The target was an Lrp/AsnC family transcriptional regulator from an unclassified Chryseobacterium.

Target sequence: MTVFAQIQLKEHQQKALLSFMNEASKISEVMECYHMTGAFDILLKVCVKDMEEYTAVISNKLSNLPFVGTIQSVFVLTEAKRELGYDIQ

Starting antibody Fv, numbered sequentially along each chain: VH: QVQLVQSGAEVKKPGSSVKVSCKASGGDFSYYQIGWVRQAPGQGLEWVGSVIPAYGLINYARKFQGRVTITADKSSNIAYMELTSLRFEDTAVYYCARVSNFVEIDDNPVELHLKVVWGQGTTVTVSS VL: QSALTQPPSASGSPGQSVTISCTGTYNDIGNNDAVSWYQQHAGKVPKLMIFEVSKRPSGVPDRFSGSKSGNTASLTVSGLQAEDEADYYCSSYVFTHNRLVFGGGTKLTVL

All structures and binding effects below, however plausible, were computed rather than measured.

## Step 1: heavy Y32R

Swapped into the starting design, heavy Y32R impaired predicted binding. In CDR-H1, Y32 had rested against target Q72 and hydrogen-bonded to it, while the arginine variant could not be placed reliably on the target. Arginine can also donate hydrogen bonds, but its flexible, charged side chain may have been a poor substitute for the ring.

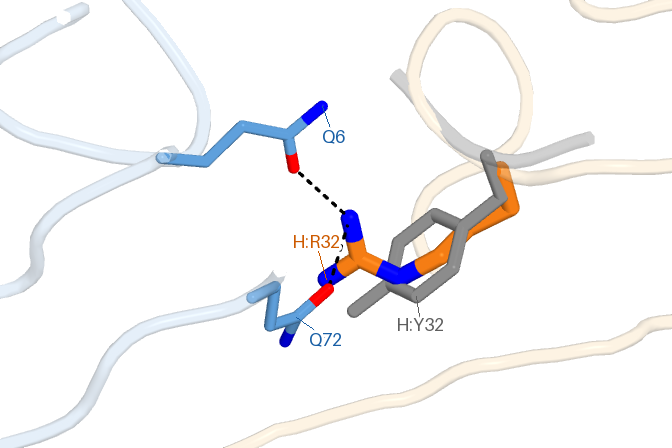
Heavy Y32R with target Q6 and Q72, showing the old side chain in gray, the new one in orange and target residues in blue. Each close-up shows one of several predicted models, with close polar atoms joined by dashes; the description keeps to bonds found in a majority of the models.

## Step 2: heavy D106G + light N31G

For this binder, heavy D106G + light N31G was predicted to hinder binding. Heavy D106, in CDR-H3, had formed a salt bridge with target K10, whereas light N31, in CDR-L1, had no consistent contact. The variant's binding mode was uncertain. The missing charge or the added flexibility of either glycine could have been responsible.

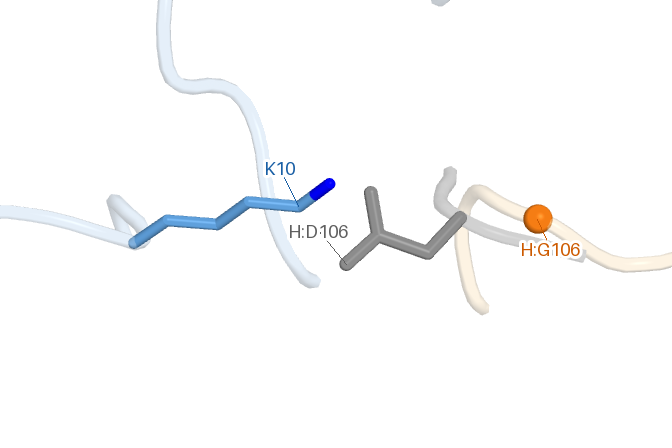
Heavy D106G with target K10.

## Step 3: light N31D + N32H

The binder was altered by light N31D + N32H, and its modelled grip on the target tightened. Neither CDR-L1 position held a lasting contact before or after. Elsewhere, heavy S100 gained a hydrogen bond to target Q72, and light N98 came to lie against target L77. The benefit was perhaps indirect, through the positioning of nearby loops, and could not be assigned to either edit. Both were carried forward.

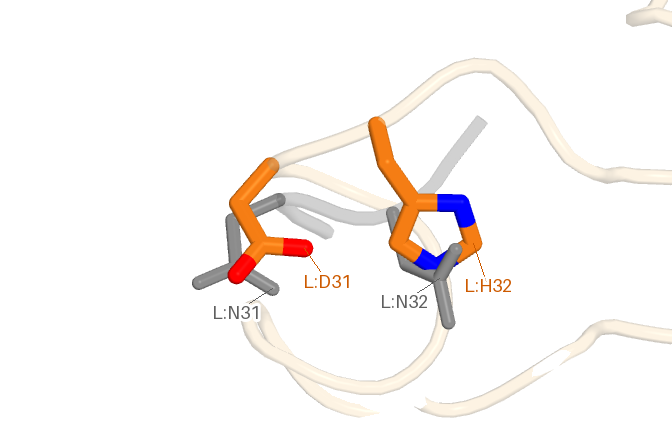
Light N31D + N32H, with no target residue near enough to be drawn.

## Step 4: heavy D28Q + L112V

The heavy D28Q + L112V variant looked, in the predictions, like a much worse binder than the best design so far. D28 in CDR-H1 had touched target A39, and L112 in CDR-H3 had leaned on target F75. No dependable complex emerged afterwards. The shorter valine may have fallen short of F75, though losing the aspartate could also have mattered.

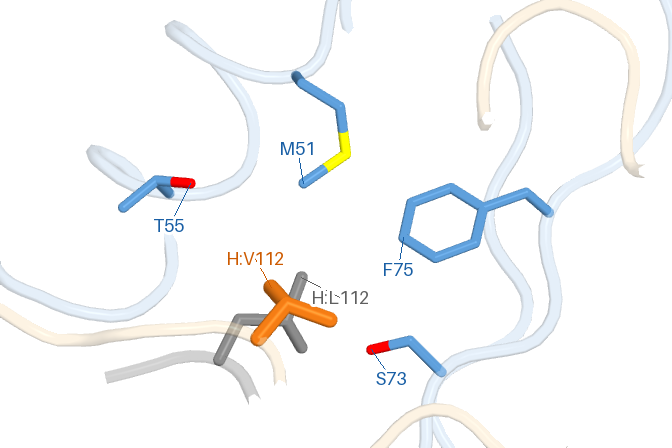
Heavy L112V with target M51, T55, S73 and F75.

## Step 5: heavy I52W

Introduced into the best design so far, heavy I52W weakened predicted binding. Both side chains at this CDR-H2 position contacted target V74. With tryptophan, however, heavy Y55 lost target F4 and heavy S100 lost its hydrogen bond to target Q72. Heavy N101 exchanged its backbone-to-backbone bond with target S73 for a side-chain bond to that backbone. The bulky indole seemed to unsettle its neighbours.

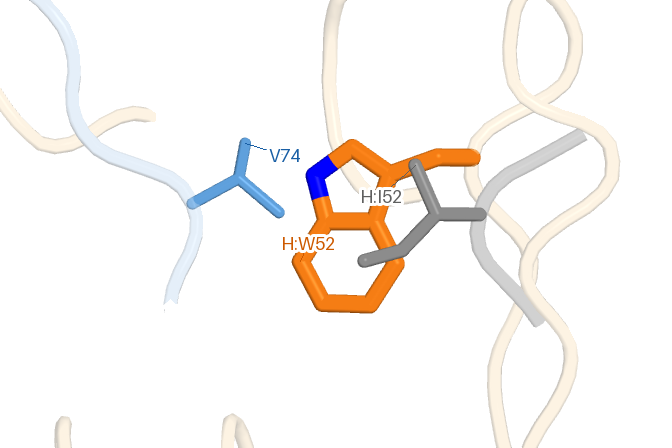
Heavy I52W with target V74.

## Step 6: heavy Y55F

Heavy Y55F was predicted to hinder binding severely. Y55, in CDR-H2, had nestled against target F4, L43 and V74 and hydrogen-bonded to target Q6. With phenylalanine, the model no longer settled on a trustworthy complex. Since only the hydroxyl was removed, the bond to Q6 was probably important, despite the largely nonpolar surroundings.

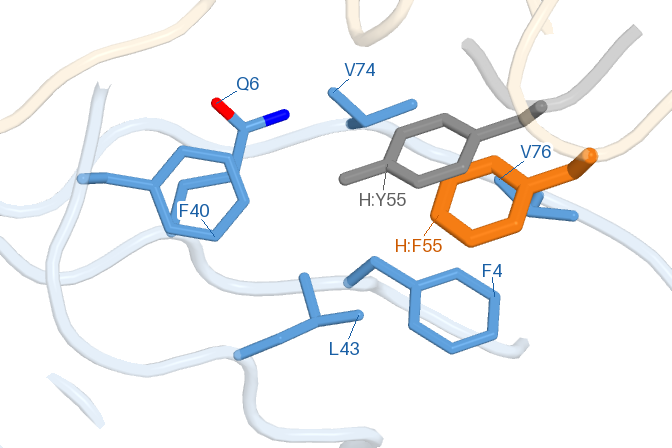
Heavy Y55F with target F4, Q6, F40, L43, V74 and V76.

## Step 7: heavy Y55M + N101L

With heavy Y55M + N101L, the binder's computed grip loosened greatly, and its placement became uncertain. Methionine offered neither the ring that had met target F4, L43 and V74 nor the hydroxyl for target Q6. N101, in CDR-H3, had paired its backbone with target S73 and touched S73 and F75. Given step 6, losing the tyrosine could have sufficed, leaving the leucine's effect unknown.

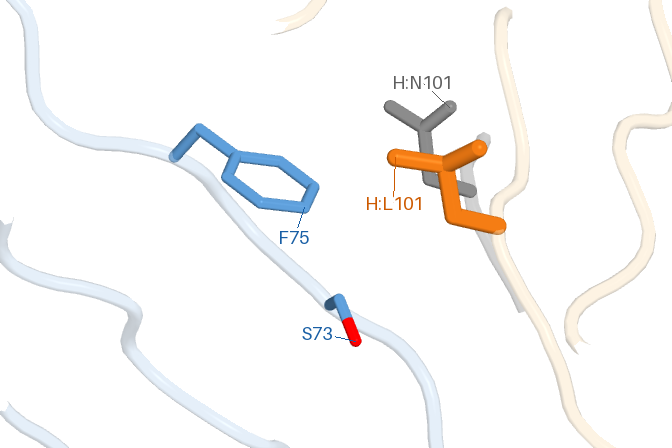
Heavy N101L with target S73 and F75.

## Step 8: heavy E104L

The heavy E104L variant was modelled as a worse binder than the best design so far. Glutamate and leucine alike only grazed target G69 and T70 from CDR-H3. Heavy L112 gained contact with target M51, while heavy S100 lost its hydrogen bond to target Q72. Leucine apparently found little to bury itself against, so this position may be better left polar.

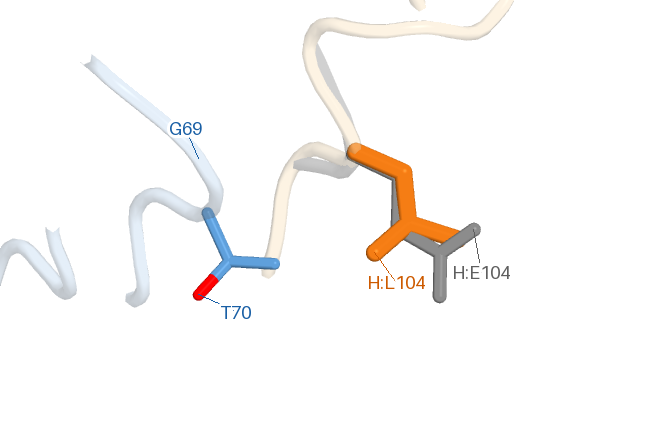
Heavy E104L with target G69 and T70.

## Step 9: heavy Y55L + L57V

Swapped into the best design so far, heavy Y55L + L57V sharply impaired predicted binding and left no reliable docking geometry. L57, also in CDR-H2, had only brushed target F4 and V76. Y55 had contributed more, and leucine could imitate its nonpolar character but not its hydrogen bond to target Q6. That was the likelier cause, although the edits were not separated.

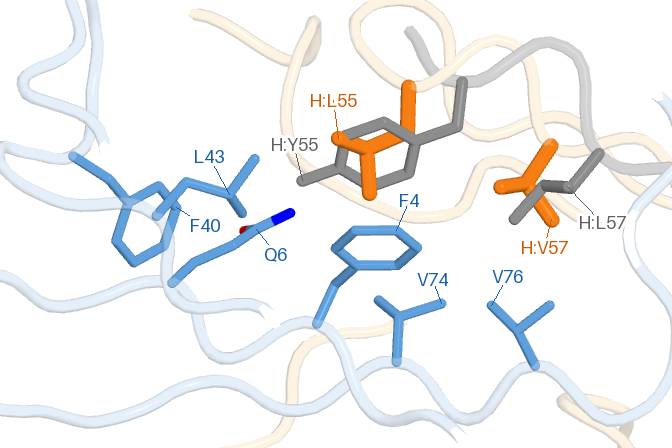
Heavy Y55L + L57V with target F4, Q6, F40, L43, V74 and V76.

## Step 10: light F95Y

For this binder, light F95Y was predicted to help binding. The CDR-L3 ring sat against target M51 and F75 both before and after. Tyrosine preserved an aromatic face suited to these nonpolar partners, but its hydroxyl formed no new bond with the target, so the contacts did not explain the gain. The edit was kept.

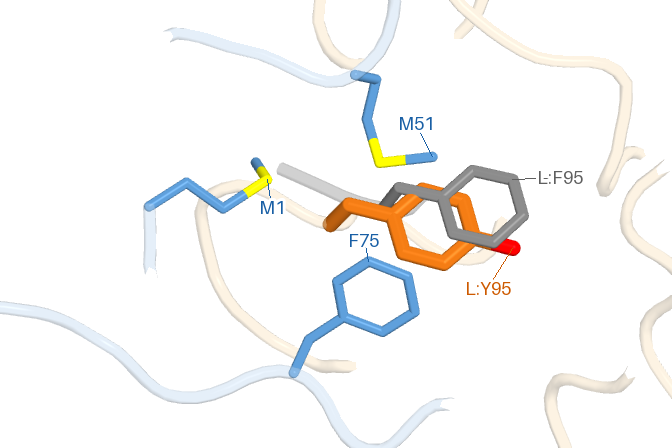
Light F95Y with target M1, M51 and F75.

## Step 11: heavy Y55E

The binder was altered by heavy Y55E, which greatly loosened its predicted hold and left the complex poorly defined. Glutamate could in principle accept a hydrogen bond from target Q6, but it would bring a charge to where the ring had met target F4, L43 and V74. Together with step 6, this suggested that the site needed nonpolar bulk and a polar tip together.

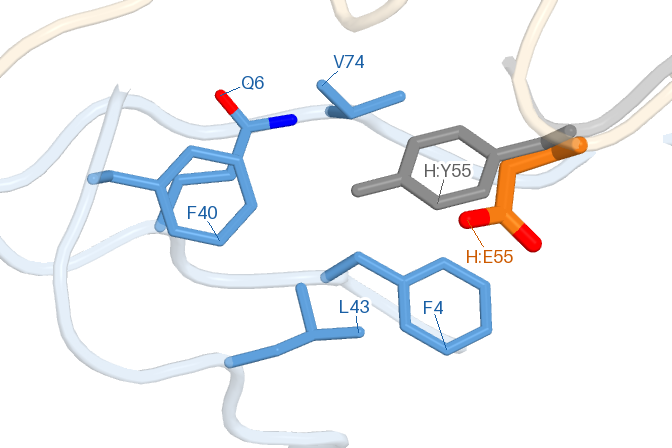
Heavy Y55E with target F4, Q6, F40, L43 and V74.

## Step 12: heavy D106E

The heavy D106E variant looked, computationally, like neither a better nor a worse binder than the best design so far. The longer glutamate only skimmed target K10 in place of the salt bridge, and light Y26 lost contact with target E52. A well-formed salt bridge therefore seemed dispensable, at least while the charge remained. D106 was retained.

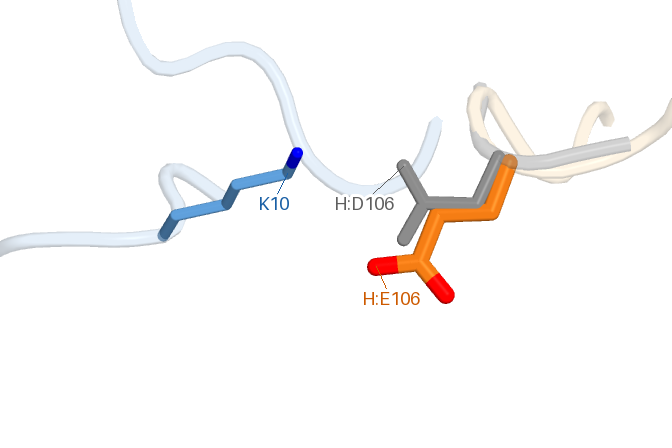
Heavy D106E with target K10.

## Step 13: heavy I52W + N59D

Heavy I52W + N59D greatly impaired predicted binding. Tryptophan again reached target V74, while position 59 in CDR-H2 lost its faint contact with target L77. Heavy Y31 and Y32 gained hydrogen bonds to target Q72, but heavy N101 and F102 lost their contacts with it, and heavy L57 left target V76. The setback exceeded that of I52W alone, perhaps because a charge sat poorly near L77, although the parent design also differed.

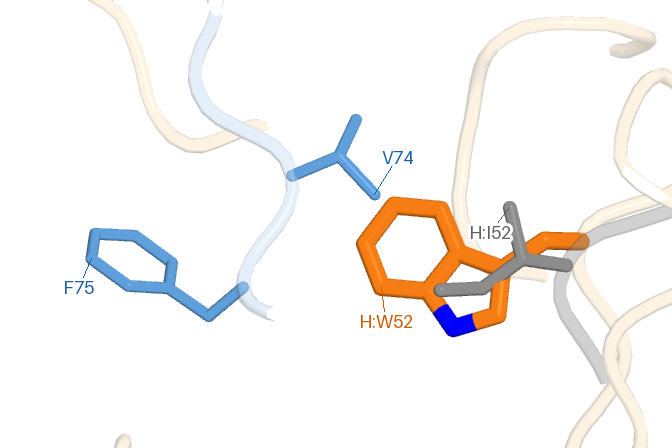
Heavy I52W with target V74 and F75.

## Step 14: light N98S

Light N98S was expected to help binding. Like asparagine, serine at this CDR-L3 position hydrogen-bonded to the backbone of target F75 and touched F75 and L77. Heavy N59 now settled against target L77, while heavy Y55 lost target V74 and light Y26 lost target E52. The smaller side chain may have allowed a closer fit around L77 while keeping the bond. It was carried forward.

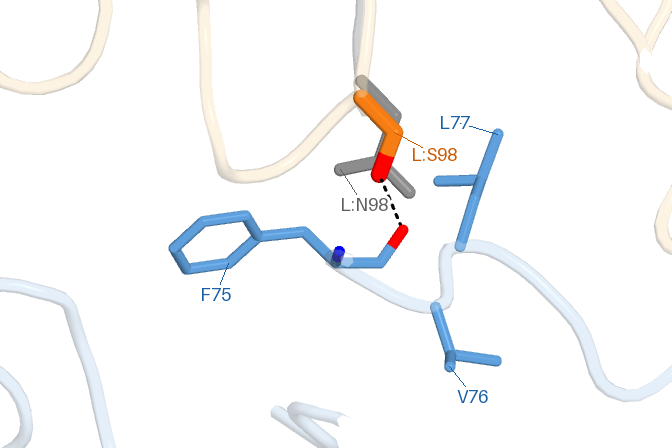
Light N98S with target F75, V76 and L77.

## Step 15: heavy Y32F + light H97Y

The binder received heavy Y32F + light H97Y, and its modelled grip slackened. Heavy F32 still lay against target Q72 but could not hydrogen-bond to it. Light position 97, in CDR-L3, stayed at the fringe of target L77. The missing hydroxyl was the more evident explanation, though neither edit was tried alone.

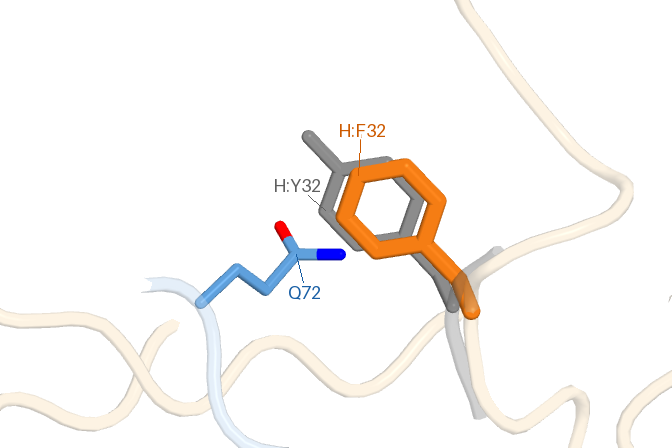
Heavy Y32F with target Q72.

## Step 16: heavy V110T

The heavy V110T variant appeared in the modelling to be a worse binder than the best design so far. Both residues made only glancing contact from CDR-H3 with target I58, S59 and S63. Elsewhere, heavy N59 drew away from target L77, and light S98 no longer nestled against target F75. Replacing a methyl with a hydroxyl may have shifted the loop, but the local contacts showed no cause.

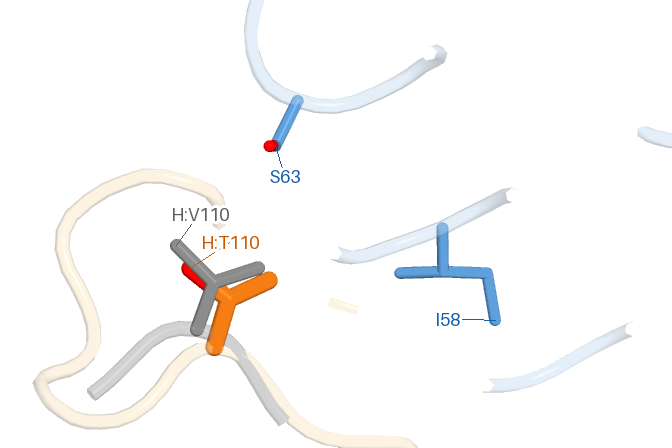
Heavy V110T with target I58 and S63.

## Step 17: heavy N101H + V103T

Swapped into the best design so far, heavy N101H + V103T boosted predicted binding. In CDR-H3, H101 kept the backbone pairing with target S73 and the contacts with S73 and F75. T103 kept the pairing with target I71 but lost valine's contact with target I58. Heavy S100 also lost its bond to target Q72, and light S98 no longer lay against target F75.

These losses did not explain an improvement. Histidine's ring may have suited F75, and threonine, branched like valine, favors an extended backbone, but neither edit could be credited alone. Both were kept.

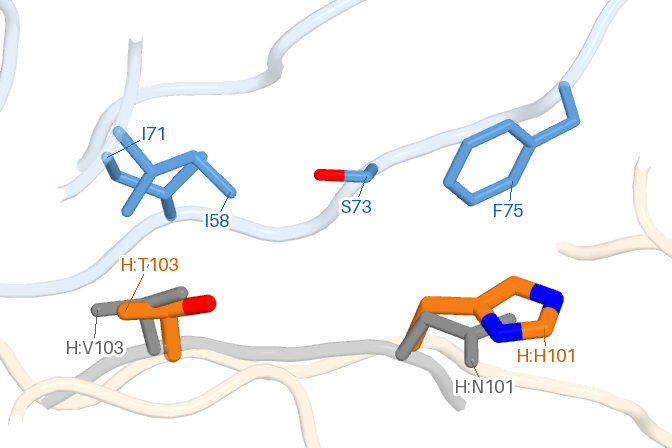
Heavy N101H + V103T with target I58, I71, S73 and F75.

## Step 18: heavy L57M

For this binder, heavy L57M was about binding-neutral in the predictions. Methionine preserved leucine's contact with target V76 and also reached target F4. Its greater flexibility may have offset the extra contact, and L57 stayed.

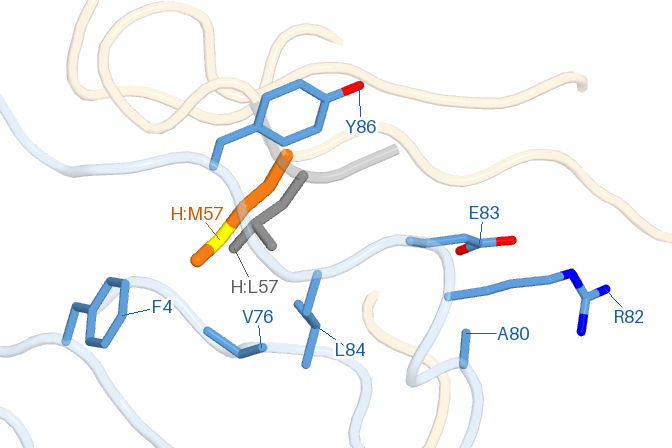
Heavy L57M with target F4, V76, A80, R82, E83, L84 and Y86.

## The resulting design and the target's preferences

The best design overall came from step 17 and carried heavy N101H + V103T and light N31D + N32H + F95Y + N98S. It was predicted to bind far better than the starting design, with a confidently modelled interface.

Final sequence: VH: QVQLVQSGAEVKKPGSSVKVSCKASGGDFSYYQIGWVRQAPGQGLEWVGSVIPAYGLINYARKFQGRVTITADKSSNIAYMELTSLRFEDTAVYYCARVSHFTEIDDNPVELHLKVVWGQGTTVTVSS VL: QSALTQPPSASGSPGQSVTISCTGTYNDIGDHDAVSWYQQHAGKVPKLMIFEVSKRPSGVPDRFSGSKSGNTASLTVSGLQAEDEADYYCSSYVYTHSRLVFGGGTKLTVL

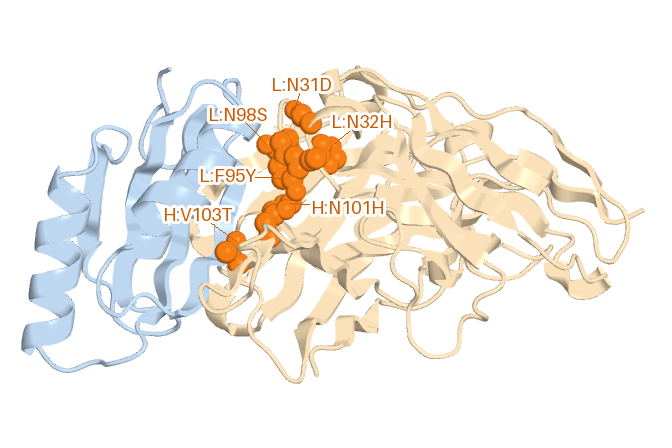
The whole final complex, with the target in pale blue, the binder in pale orange and side chains that differ from the start as orange spheres.

The predictions favored a CDR-H3 whose backbone ran along a target strand, with heavy H101, T103 and I105 paired to target S73, I71 and G69. Around target F75 they favored heavy H101 and L112, a tyrosine at light 95 that also met target M51, and a small hydrogen-bonding residue at light 98.

Tyrosine at heavy 55 was the clearest preference, with its ring against target F4 and L43 and its hydroxyl bonded to target Q6. Heavy Y32 appeared to serve target Q72 similarly, beside backbone bonds from heavy Y31 to target Q6 and Q72. Target V74 and V76 suited medium-sized nonpolar residues at heavy 52 and 57, and either acidic residue served at heavy 106, near target K10.

The predictions argued against replacing heavy Y55 or Y32, putting tryptophan at heavy 52, or placing leucine at heavy 104 or threonine at heavy 110. They favored modest edits that preserved the backbone pairing and the tyrosine hydrogen bonds, and an added contact alone did not ensure better predicted binding.